# Side chains at a nanobody interface with a haloacid dehalogenase

The target was a haloacid dehalogenase from Chloroflexota: MAIHAVIFDLGGTLIDWPDWDEDVLRRWGLSYDYLRAKAPDRDWPAKECYVDAMRGAELAHWQRVNTIQASATPEEVLQEGFQTLGCTVSDAELRIALDGYGQAVNGWAMVFPDAVPTLLSLRKQGYRIGLLSNTWWAAAWHNSDLATHGLDSLLDVVLYTSELPHSKPHPEVFRIVSKLLEVDPSECIMVGDRLVDDVSGALGAGMRGIWKKTPYPWPEPAHIQPTAIITHLAELLPLLETLNMQ

The starting nanobody, numbered sequentially rather than by an antibody scheme, was: QVQLVESGGGLVQAGGSLRLSCAASRRTFSRLLMAWFRQAPGKEREFVAKISSDGSSTTYGDSVKGRFTISRDNAEYLVYLQMDSLKPEDTAVYYCAATYGWIRGNRERQFDYWGQGTQVTVSS

Every structure and effect described here came from computational prediction, and none was measured.

## CDR3 and the target surface from V158 to E182

The substitution G101D left the nanobody a far weaker predicted binder. G101, in CDR3, had only grazed target V158 and L159, and with aspartate there the complex could not be modelled reliably. Glycine has no side chain, so the likely problem was a lack of room, perhaps compounded by placing a charge beside hydrophobic residues.

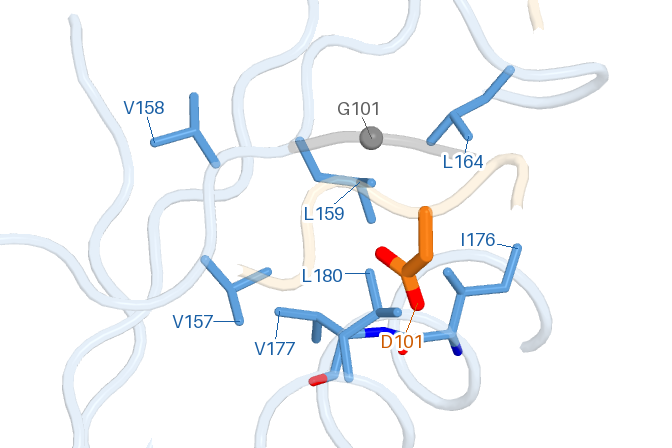
G101D laid onto the earlier design's pose near target V158 and L159, with the old side chain gray, the new one orange and target residues blue. Throughout, dashed lines are the polar contacts of just the one model drawn; only those that persist from model to model count as bonds in the text.

When Y100F was introduced into the working design, still the starting sequence, predicted binding was essentially unchanged. Phenylalanine lay against target L164 and P165 just as tyrosine had, which suggested that the ring mattered more than the hydroxyl. With nothing gained, Y100 stayed.

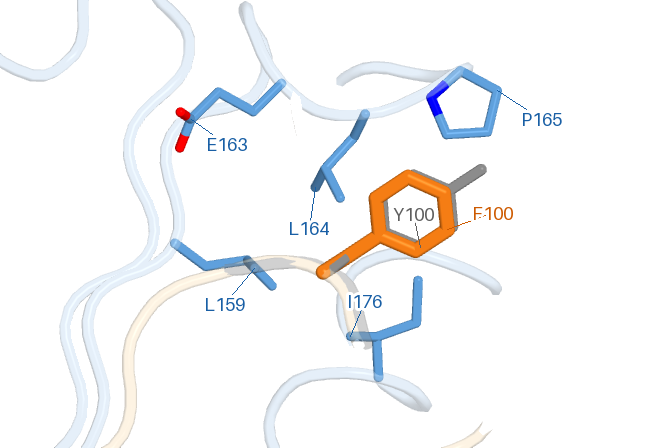
Y100F beside target L164 and P165.

With R107S/Q110L, the complex was expected to form about as readily as before, and the pair was not kept. Serine gave up the packing and salt bridge between binder R107 and target E182. Leucine lost the glutamine's hydrogen bond to the backbone of target L180 but rested against both L180 and E182. Elsewhere, binder D54 and W102 gained contacts with target A140 and D156, respectively. The added packing may have offset the lost polar interactions.

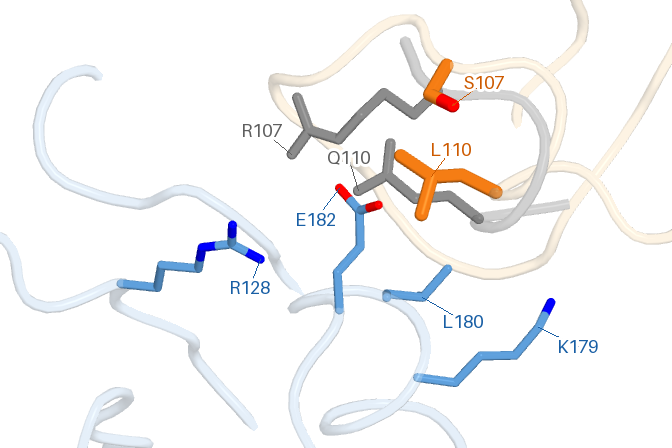
R107S/Q110L near target K179, L180 and E182.

Variant I103V showed a loss in predicted affinity and was set aside. Both side chains touched target L180, so the contacts alone did not explain the loss. Valine is one carbon smaller and may have covered that leucine less well while offering nothing in return.

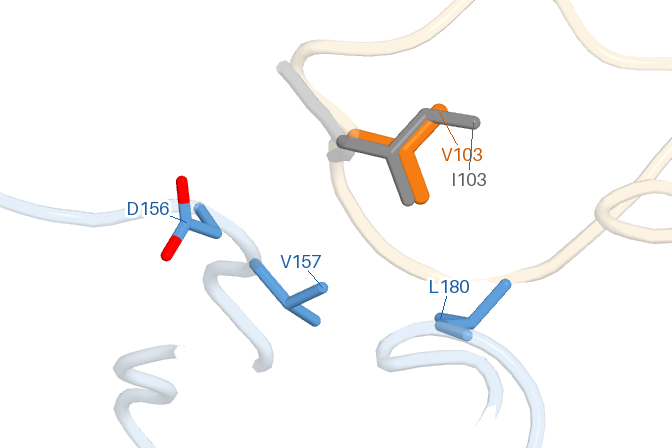
I103V with target D156, V157 and L180.

For Y100H/W102F, computed affinity decreased relative to the working design. Histidine kept the contact with target L164 but lost P165. Phenylalanine preserved both the packing and the backbone hydrogen bond that W102 had made with target V158. A smaller, more polar ring at 100 plausibly suited the hydrophobic patch less, although this variant could not separate the two substitutions.

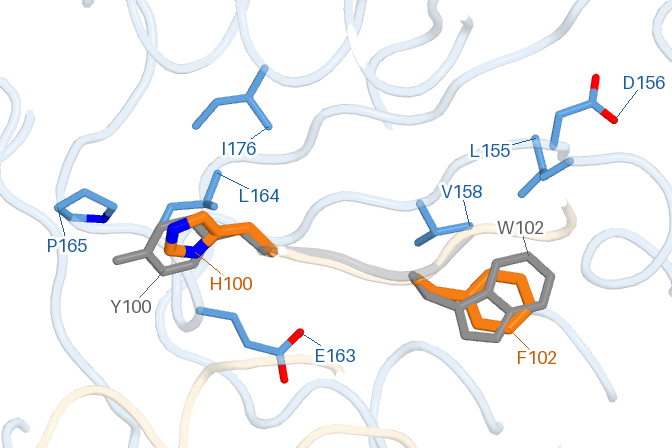
Y100H/W102F near target V158, L164 and P165.

With T99W, predicted binding deteriorated sharply. The threonine had made only glancing contact with target L180, and the tryptophan variant had no dependable binding pose. The bulky indole probably could not fit without displacing CDR3 or crowding the target.

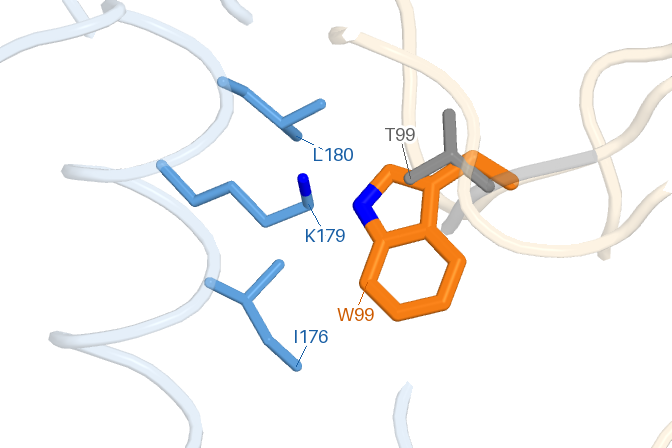
T99W with target I176, K179 and L180.

## CDR1 and the interface margin

F29A made the nanobody a stronger predicted binder and entered the working design. Neither phenylalanine nor alanine at this CDR1 position touched the target consistently, but binder R31 gained packing against target T73, and binder Y100 against target I176. The benefit was presumably indirect, with removal of a large side chain letting the loops settle differently.

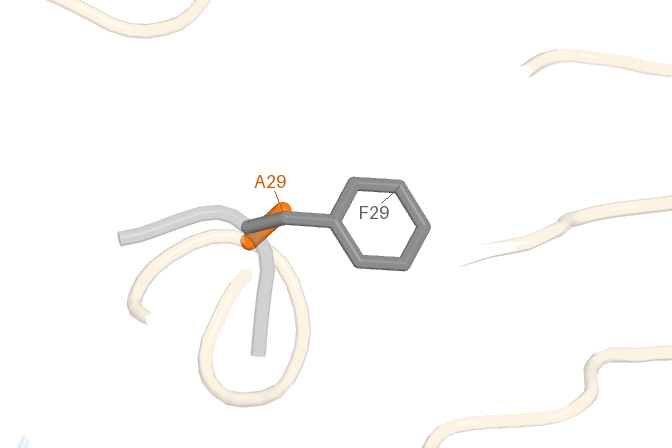
F29A, with no target residue near enough to be drawn.

## CDR3 along the target strand and near K179

When G101H/I103V was introduced into this new working design, predicted binding was greatly weakened. No reliable pose remained in which to follow the contacts of binder 101 with target V158 and L159, or of binder 103 with target L180. I103V had already been unfavorable alone, so both substitutions may have contributed, but the severity resembled that of the earlier glycine replacement.

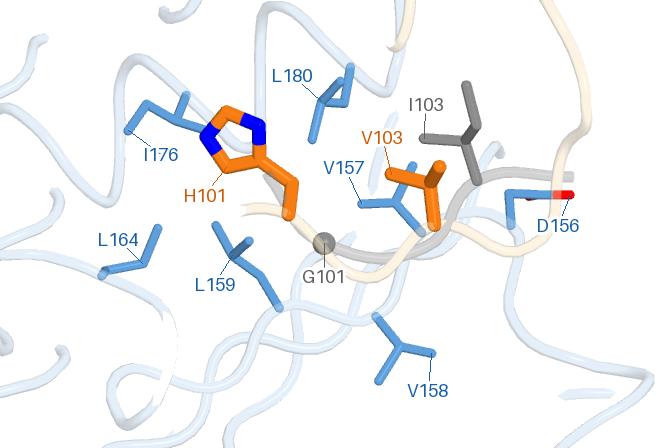
G101H/I103V near target V158, L159 and L180.

After F111W, the complex was expected to form less readily. F111 had only brushed target K179, and tryptophan made no lasting contact with the target. So small a change in contacts explained little, though the larger ring may have disturbed the base of CDR3.

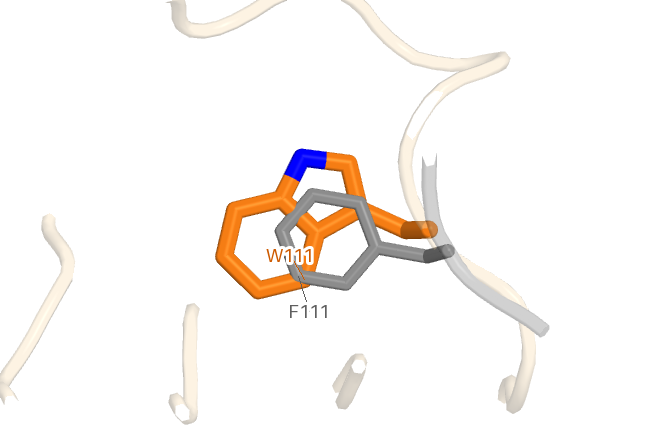
F111W, with no target residue within drawing distance.

Variant W102N suffered a large loss in predicted affinity. Tryptophan had packed against target V158 while their backbones shared a hydrogen bond, whereas the asparagine variant could not be placed with confidence. Asparagine has the same backbone groups, so the missing ingredient was probably the broad aromatic side chain.

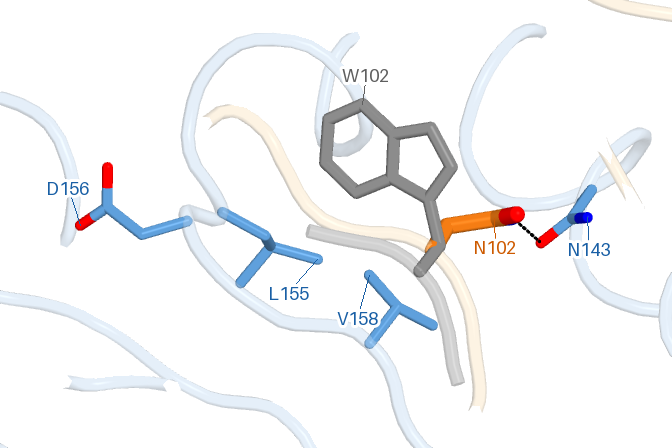
W102N with target N143, L155, D156 and V158.

For W102F alone, computed affinity fell far below that of the working design. Phenylalanine retained the packing and backbone hydrogen bond with target V158, so the contacts did not account for the drop. Together with W102N, this suggested a need for the size or shape of the indole, which a smaller aromatic ring could not supply.

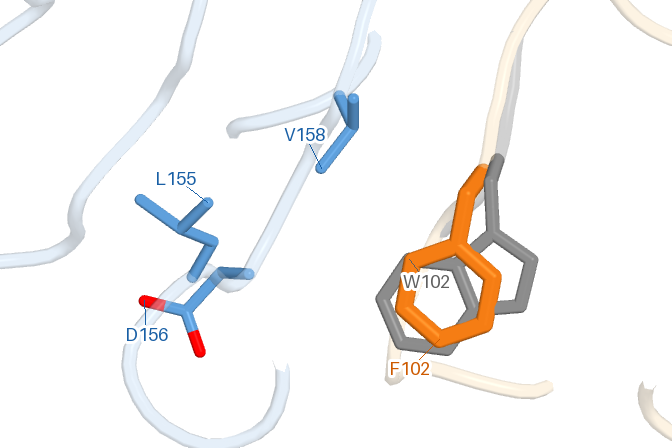
W102F beside target L155, D156 and V158.

## The target's K179 to E182 segment

With R109E/Q110L, predicted binding improved, and both substitutions joined F29A in the working design. Position 109 exchanged a salt bridge to target E182 for a faint contact with target K179. As before, leucine at 110 replaced a hydrogen bond to the target L180 backbone with packing against L180 and E182. Binder D54 gained packing with target A140 and a hydrogen bond to target N143, and binder W102 reached target D156, while binder Y100 lost target I176.

Q110L had brought no gain when paired with R107S in an earlier background, and neither of the present substitutions was tested alone. The credit therefore belonged to the pair, which may have shifted the nanobody enough to engage CDR2 more fully through D54.

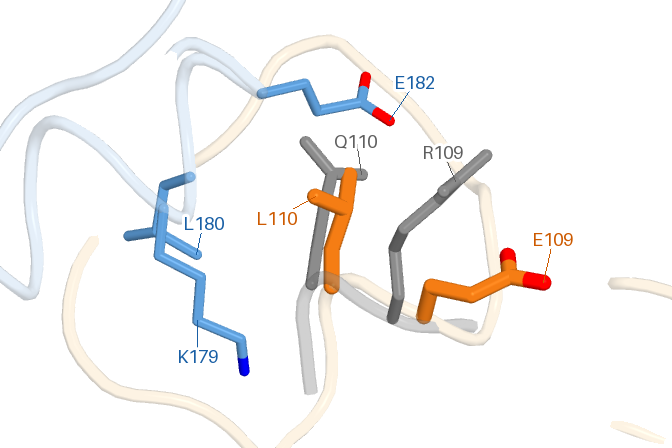
R109E/Q110L beside target K179, L180 and E182.

## The center of CDR3

Y100L left the nanobody a weaker predicted binder. Leucine still met target L164 but lost P165, as histidine had. Since phenylalanine had preserved both contacts at no cost, a six-membered aromatic ring seemed the best way to span this patch, consistent with the tendency of such rings to stack against proline.

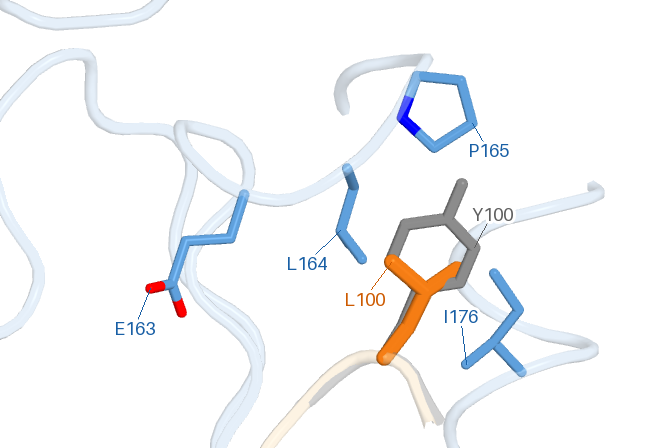
Y100L with target L164, P165 and I176.

When G101Y was introduced, modelled binding was severely weakened. The glycine's light contact with target V158 and L159 gave way to a complex with no trustworthy pose. Aspartate, histidine and tyrosine had now all accompanied large losses, pointing to limited space or a backbone shape that required glycine, rather than to charge alone.

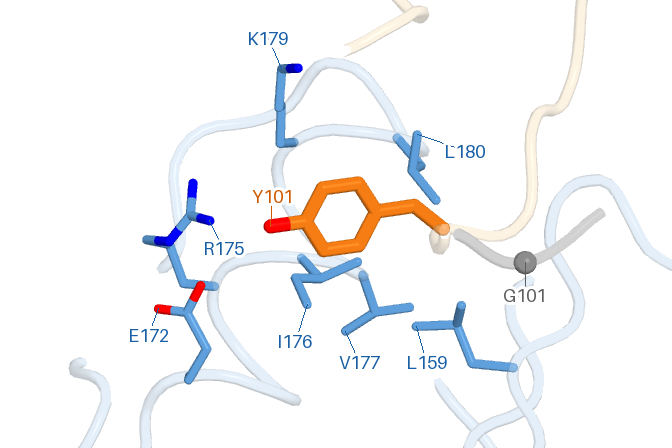
G101Y laid onto the earlier design's pose, near target L159, I176 and L180.

With R104K/L110A, the complex was expected to form far less readily, and no convincing pose emerged. Despite lying near the like charge of target R123, binder R104 had hydrogen-bonded to the backbones of target S153 and L155. It had also held target D156 through packing, a salt bridge and a backbone hydrogen bond. Lysine keeps the charge but lacks arginine's flat array of hydrogen-bond donors, while alanine offers little of the surface that L110 had laid against target L180 and E182. Either loss, or both, could have been responsible.

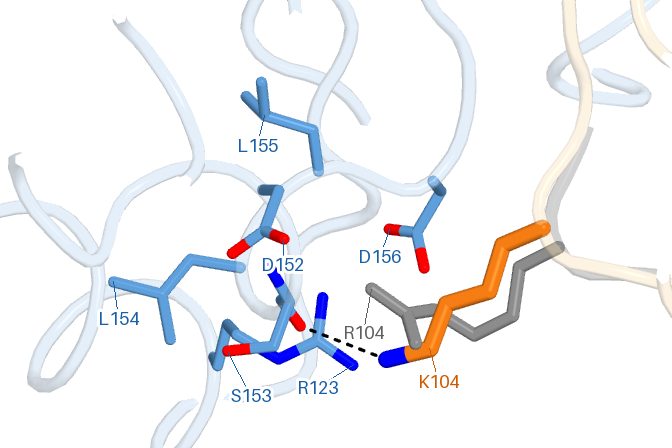
R104K near target R123, S153, L155 and D156.

Variant I103T brought a gain in predicted affinity and was carried forward. Threonine stayed against target L180 and added a hydrogen bond to its backbone. Binder W102 gained packing with target V157, while binder R107 lost its packing with target E182 but kept the salt bridge. Valine, of nearly the same size, had been unfavorable in the starting design, so the hydroxyl was the likely source of the gain.

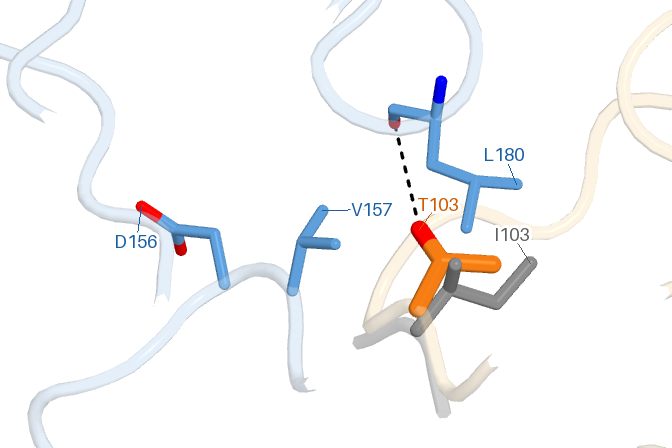
I103T with target D156, V157 and L180.

## The interface as a whole

The best design carried F29A/I103T/R109E/Q110L. Its interface was modelled with confidence, and it was predicted to bind far better than the starting nanobody.

Its sequence was: QVQLVESGGGLVQAGGSLRLSCAASRRTASRLLMAWFRQAPGKEREFVAKISSDGSSTTYGDSVKGRFTISRDNAEYLVYLQMDSLKPEDTAVYYCAATYGWTRGNREELFDYWGQGTQVTVSS

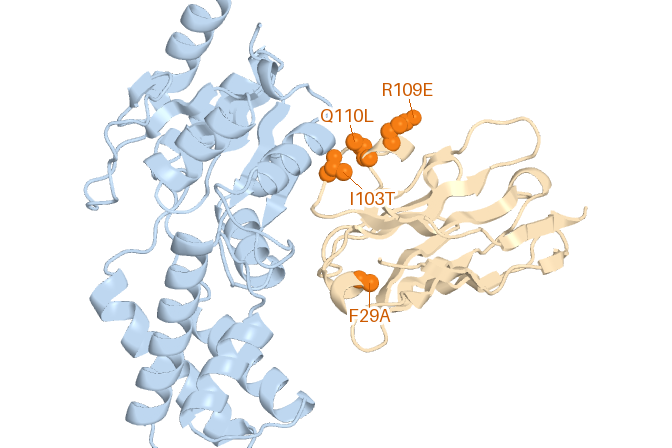
The final complex, with the target pale blue, the binder pale orange and side chains that differ from the start as orange spheres.

The predictions favored an interface carried by CDR3, supported by binder R31 and S53 at target E163 and binder D54 at target A140 and N143. Within CDR3, they favored tyrosine or phenylalanine at 100 for target L164 and P165, glycine at 101, tryptophan at 102 along target D156 to V158, and threonine at 103 to reach the target L180 backbone. Arginine at 104 appeared well suited to target D156 and the nearby backbone, although it was never changed alone.

Farther along the loop, the preferred design paired glutamate at 109 with leucine at 110 and kept salt bridges from binder R107 and D112 to target E182 and K179, respectively. In CDR1, alanine was preferred to phenylalanine at 29. The predictions argued against adding a side chain at 101, placing tryptophan at 99 or 111, shrinking W102, or using leucine at 100 or valine at 103.